Q: The target is the ribosomal subunit interface protein from a Candidatus Woesearchaeota archaeon.

Target sequence: MVDLSQRGMKNIIKYSGLNELNLIEQTKLKNVAEKEYETIKRSYHNIMDLAINVKVRNQKKKKYSIHARIEGPSKVFSAESSDWDITNVTRDVLNSLNSELKKSFKEEGKKWRGISAIIRKYM

Starting binder: MLQALRELAPALQDILDMYEERARFHRERHPDKANGSEYAEQSYRNFIRSKAEVESVLAEAERRLPGDPEAERLIKRIKEILERIKKLFEEAMQ

Structure prediction before any mutation:
């Protein structure tokens, strides 16, 4: 009775482009992403995999570009940000995703409040 | 009273359509999952509170509009919508 299906499930963070980061940068990115993803999963239902892609541009300063996609209840949300600080760019991208998710669920609350408004209007 | 039923039915249908779209999107993308979603307590609380309010309206409509064919049709439709939403939440709470 092996539960390997649980380990192969869903609801994980999929990274791409990590080979462009050193170990310290990877650790910083993963720590932020894991923390924010757990918050998102607790806040909304039907949240599936988070995909994070990292690109690095080496000019005068090392600049990080992160593209993230998260599958929500009825559509995929995406965000992108660039910054010289890997922690800041990771946080910015995930905050943008969370903001879009929150807006989507806020619209659900409006629909339920509409039900209440109809009842108050006629009762 | 009849106008309340006329407005509630399509508004509740819109909510059901939203939840059914979410369930379909999830099943199509993750057909092998037994339970794919974390429970969203706030959505469930909204549903439970509103369901109680709607059921109170339905009971009042049954008392005030006995035998009205439109009222009977709308009441039946609203009850069916609430039951379908309930089932979707029960499945998500597994």
């Amino acid at each position: 009775m092996v539960d390997l299906s649980q380990r192969g499930m869903k609801n994980i963070i999929k990274y791409s482009g990590l080979n462009e980061l050193n170990l310290i940068e990877q650790t910083k990115l993963k720590n932020v992403a894991e923390k924010e993803y757990e918050t998102i999963k607790r806040s909304y239902h039907n949240i599936m995999d988070l995909a994070i892609n990292v690109k690095v541009r080496n000019q005068k300063k090392k600049k990080y570009s992160i593209h993230a996609r998260i599958e929500g209840p009825s559509k995929v949300f995406s965000a992108e940000s660039s910054d010289w600080d890997i922690t800041n760019v990771t946080r910015d991208v995930l905050n943008s995703l969370n903001s879009e998710l929150k807006k989507s669920f806020k619209e659900e609350g409006k629909k339920w409040r509409g039900i209440s408004a109809i009842i108050r209007k006629y009762m | 009273m009849l106008q309340a039923l006329r407005e509630l039915a399509p508004a509740l249908q819109d909510i059901l359509d939203m939840y059914e779209e979410r369930a379909r999107f999830h099943r199509e993308r993750h057909p092998d999952k037994a339970n794919g979603s974390e429970y969203a307590e706030q959505s469930y609380r909204n549903f439970i509170r509103s369901k109680a309010e709607v059921e109170s309206v339905l009971a009042e409509a049954e008392r005030r509009l006995p035998g009205d064919p439109e009222a009977e049709r709308l009441i039946k439709r609203i009850k069916e919508i609430l039951e379908r939403i309930k089932k979707l939440f029960e499945e998500a709470m597994q």

A: Every structure and every effect on binding described here is predicted by computation, not measured.

Q: What does Gln3Met do, near the start of the binder's first helix?

A: Predicted binding is essentially unchanged, so the starting design stays the parent, the design that edits are made on. Glutamine and methionine both rest against target Tyr122, and the greasier side chain seems to add little.

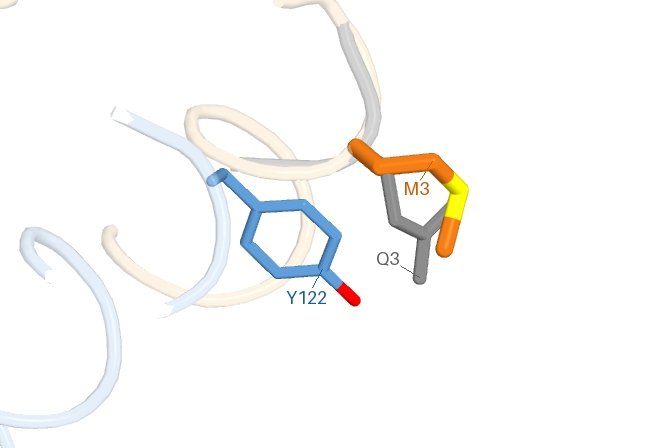
Gln3Met is shown beside target Tyr122, with the old side chain gray, the new one orange and the target residue blue. The close-ups each come from a single predicted structure, whose polar contacts are dashed; the description keeps to bonds found in a majority of the models.

Q: What about Ile15Glu in the first helix with Ser50Phe in the second?

A: The pair brings a large predicted loss. Binder Ile15 lies against target Lys111, Trp112 and Ile115, and binder Ser50 meets the same tryptophan, but the edited binder cannot be placed reliably. A charge in this nonpolar patch or crowding by phenylalanine could be responsible.

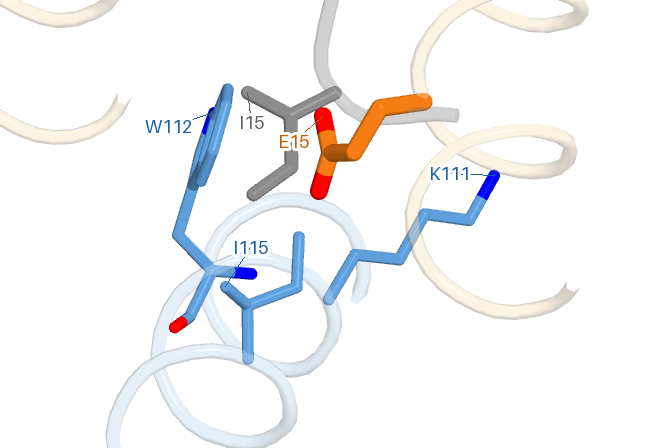
Ile15Glu is shown with target Lys111, Trp112 and Ile115.

Q: And Ala40Leu, early in the second helix?

A: It is computed to be neutral. Alanine sits against target His45, whereas leucine only grazes target Asn46, so the extra bulk apparently finds no pocket.

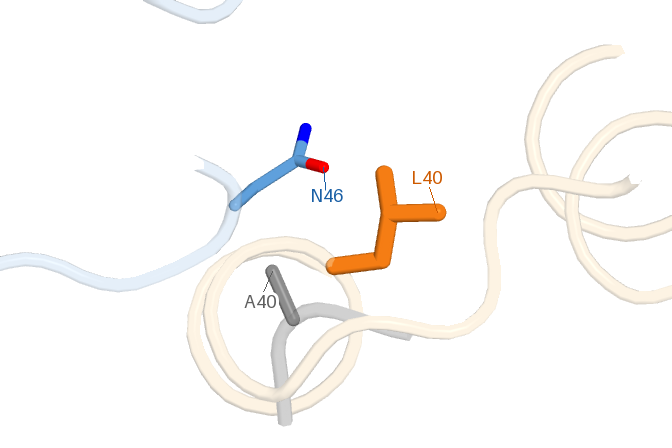
Ala40Leu appears near target Asn46, with the old binder overlaid on the new pose.

Q: How do Arg22Tyr and His26Trp fare in the first helix?

A: Predicted binding stays about level. Binder Tyr22 gives up arginine's salt bridge to target Glu108, keeps target Pro73 and adds target His45 and Ser74. Binder Trp26 keeps target Met48 and adds target Asn46. The new aromatic contacts may merely offset what is lost.

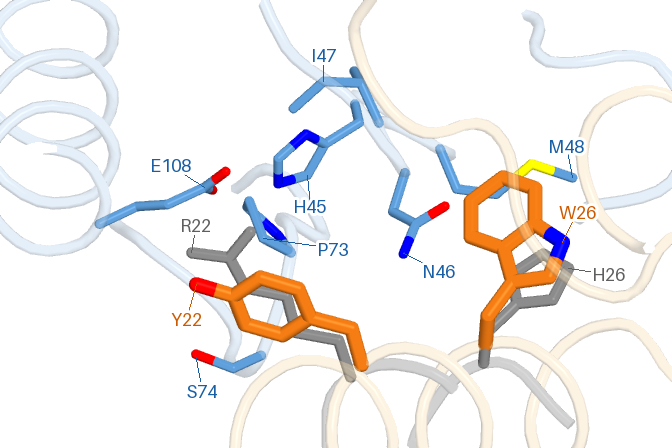
Arg22Tyr and His26Trp are shown among target His45, Asn46, Met48, Pro73, Ser74 and Glu108.

Q: What does Leu12Ala do in that helix?

A: It makes no appreciable predicted difference. Leucine's contact with target Ile115 nearly disappears with alanine, which suggests that it contributes little.

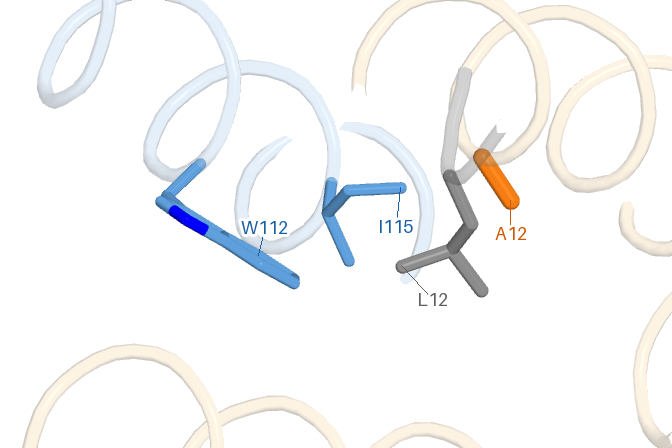
Leu12Ala is shown with target Trp112 and Ile115.

Q: What about Arg22Gln with Lys33Pro, in the loop between those helices?

A: This candidate is predicted to improve binding and becomes the parent. Binder Gln22 keeps target Pro73 without the salt bridge to target Glu108, and binder Pro33 loses lysine's contact with target Met48. The binder shifts: its Arg29 now meets target Met48, its His26 hydrogen-bonds to target Asn46, and its Asn35 reaches target Lys41. Proline may stiffen the loop usefully, but neither edit can be credited alone.

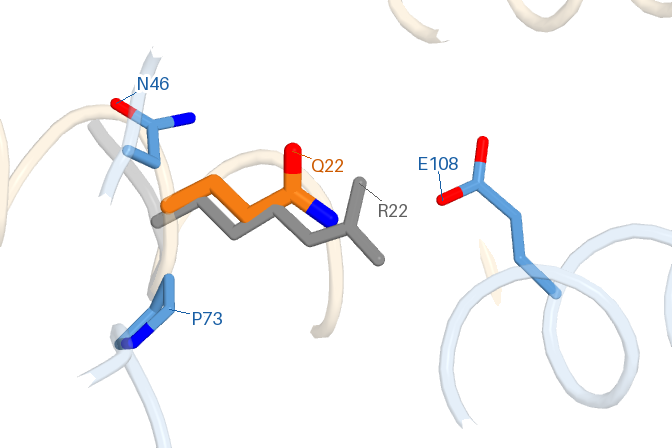
Arg22Gln appears in an overlay with target Asn46, Pro73 and Glu108.

Q: How about Ala11Gln in the first helix with Glu53Lys in the second?

A: They are computed to be unfavorable. Binder Gln11 makes fuller contact with target Ile118 than alanine does, but binder Lys53 loses glutamate's hydrogen bond to target Ser116. The pose moves and the parent's newly gained contacts go, possibly explaining the loss.

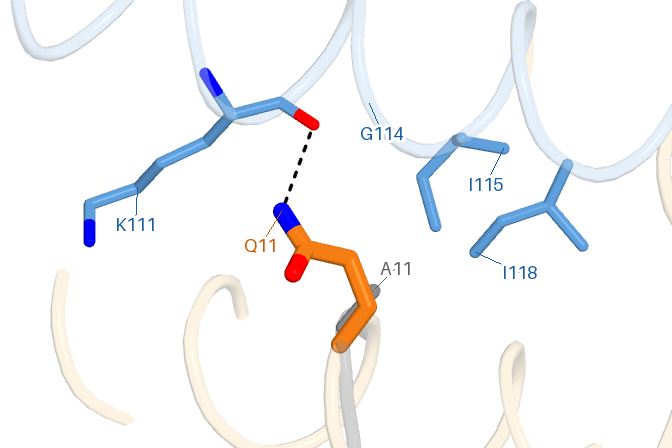
Ala11Gln appears in an overlay with target Lys111, Ile115 and Ile118.

Q: What happens with Asp32Glu in the loop?

A: It is predicted to impair binding. Aspartate touches target Asn11, while glutamate finds no lasting partner, and the binder's loop loses contacts with target Lys41. With charge unchanged, the added length may disturb this loop arrangement.

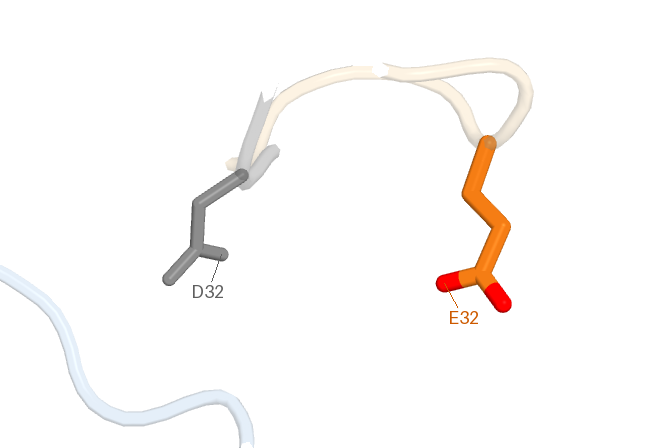
Asp32Glu appears in an overlay, with no target residue close enough to draw.

Q: And Glu38Gly, at the start of the second helix?

A: The result is a predicted loss. Glutamate hydrogen-bonds to target Ser43, whereas glycine only brushes target Asn46 in a shifted pose. Both the missing contact and glycine's flexibility could loosen this end of the helix.

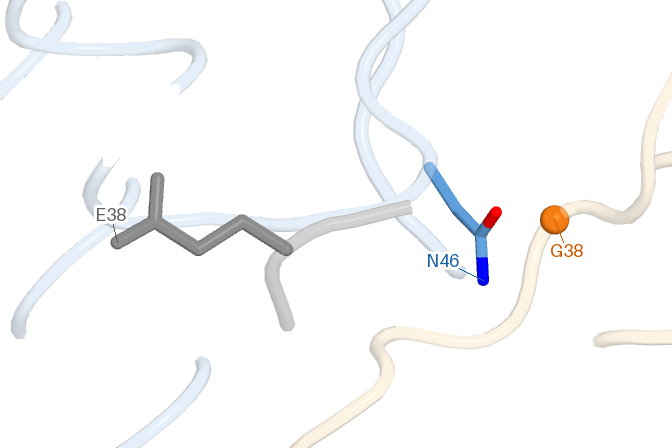
Glu38Gly appears in an overlay with target Asn46.

Q: What does Ile15Leu do?

A: It is computed to be unfavorable. Leucine meets the same target residues, Lys111, Trp112 and Ile115, so local contacts do not explain the result. Farther away, binder Ser37 and Glu38 lose their bonds to target Arg42 and Ser43, hinting that side-chain branching here affects the wider fit.

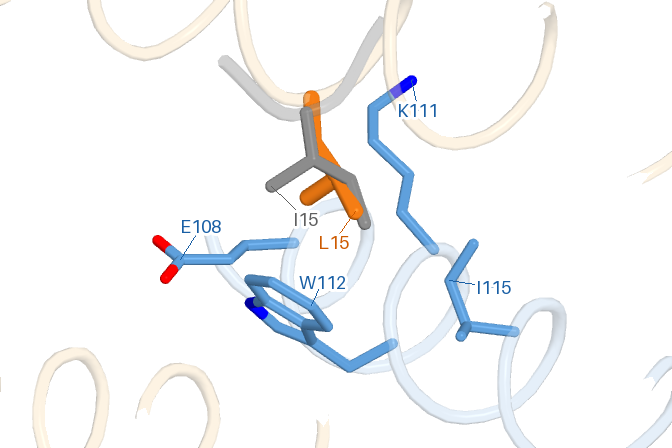
Ile15Leu is shown with target Glu108, Lys111, Trp112 and Ile115.

Q: How does Phe25Met fare, late in the first helix?

A: Binding is predicted to suffer. The ring nestles among target Asn46, Met48, Glu71, Gly72 and Pro73, while methionine holds none of them and the binder moves. A broad, rigid ring probably bridges these two target segments better than a flexible chain.

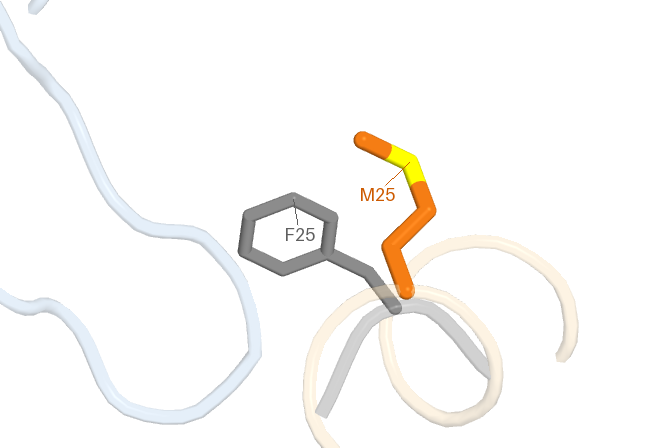
Phe25Met appears in an overlay, with no target residue near enough to draw.

Q: What about Leu8Ile with Phe25Asn, both in the first helix?

A: Together they give a predicted loss. Binder Ile8 keeps target Ile118 but loses target Ile115. Binder Asn25 trades the ring's contacts for a hydrogen bond to the backbone of target Ser74. Losing the ring is the likelier cause, given Phe25Met, though this candidate does not separate the edits.

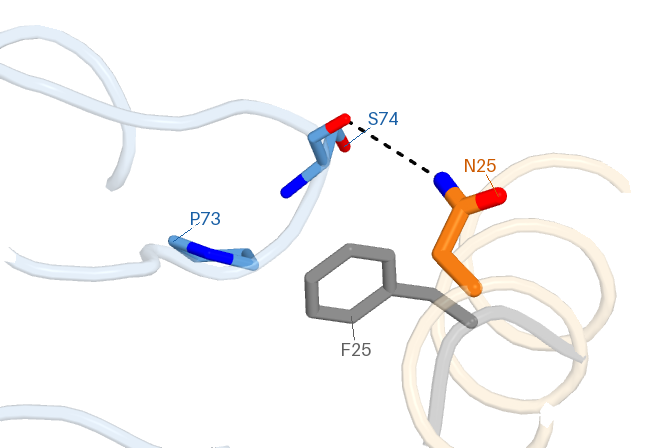
Phe25Asn appears in an overlay with target Pro73 and Ser74.

Q: And Asp14Glu in the first helix with Glu38Pro?

A: This candidate is predicted to impair binding. Either acid at binder position 14 forms a salt bridge with target Lys111. Binder Pro38 loses target Ser43 and makes a backbone hydrogen bond to target Asn46 as the pose shifts. As with glycine, leaving that serine may be the cost.

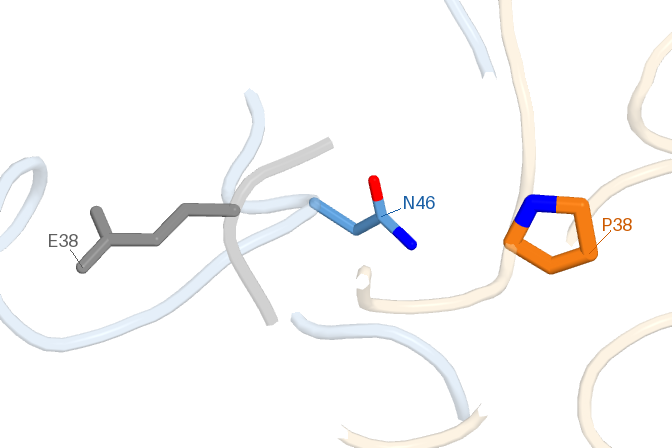
Glu38Pro appears in an overlay with target Asn46.

Q: What does Tyr39Gln do, early in the second helix?

A: It gives a predicted gain and is carried into the new parent. Glutamine retains tyrosine's backbone hydrogen bond with target Ser43 and its contacts with target Tyr44 and Phe105. It also reaches target His45 and hydrogen-bonds to its backbone. A slim amide seems to suit this target loop, even though the binder's loop lets go of target Lys41 and Arg42.

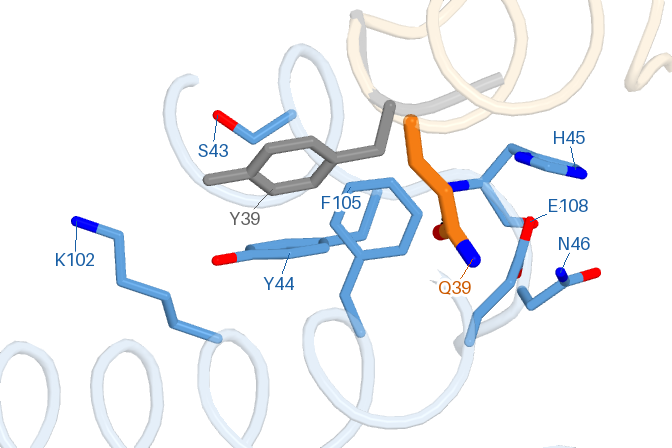
Tyr39Gln is shown with target Ser43, Tyr44, His45 and Phe105.

Q: How does Asp32Glu fare on this parent, together with Asn46Asp in the binder's second helix?

A: The pair is computed to be neutral and is not kept. Binder Glu32 reaches target Asn11 and Lys41, where aspartate now has no stable partner, and binder position 46 stays against target Trp112. The earlier penalty for Asp32Glu apparently depends on context, either the parent or the accompanying edit.

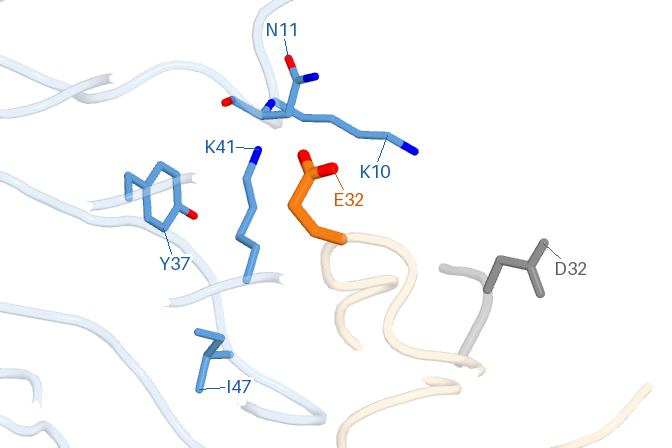
Asp32Glu appears in an overlay with target Lys10, Asn11 and Lys41.

Q: What about Leu8Thr?

A: Predicted binding holds steady, and the parent stays. Leucine leans on target Ile115 and Ile118, which the smaller threonine hardly reaches, so close packing here seems dispensable.

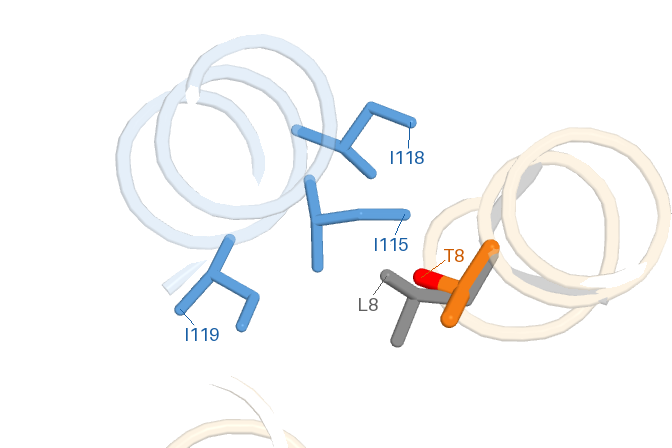
Leu8Thr is shown with target Ile115, Ile118 and Ile119.

Q: Which design comes out best overall?

A: The one carrying Arg22Gln, Lys33Pro and Tyr39Gln, with a large predicted gain over the start and a confidently modelled interface.

Final binder: MLQALRELAPALQDILDMYEEQARFHRERHPDPANGSEQAEQSYRNFIRSKAEVESVLAEAERRLPGDPEAERLIKRIKEILERIKKLFEEAMQ

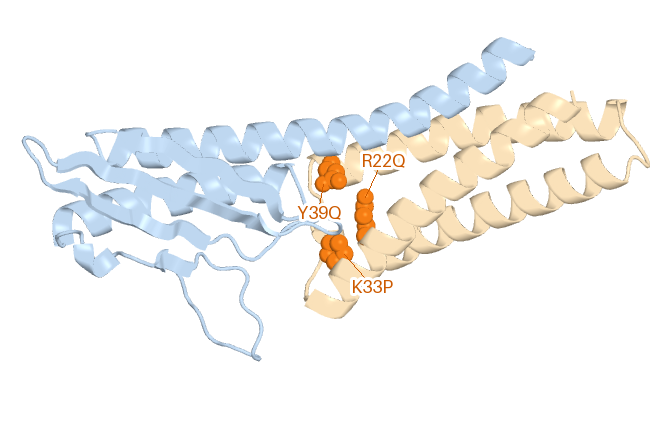
The final complex shows the target in pale blue and the binder in pale orange, with side chains that differ from the start as orange spheres.

Q: What does this target want from a binder?

A: The predictions favor two nonpolar anchors: isoleucine at binder position 15, against target Lys111, Trp112 and Ile115, and phenylalanine at 25, between the target loops bearing Met48 and Pro73. They also favor glutamate at 38 and glutamine at 39, hydrogen-bonding along target Arg42 to His45, and glutamine at 22 paired with proline at 33. Binder Tyr19 bonds to target Glu108 and Trp112, though no edit tests it.

Binder positions 3, 8, 12 and 40 appear tolerant. The predictions argue against removing the ring at 25, even a leucine at 15, and glycine at 38. Glutamate at 15, proline at 38 and lysine at 53 also look risky, though each is seen only alongside another edit.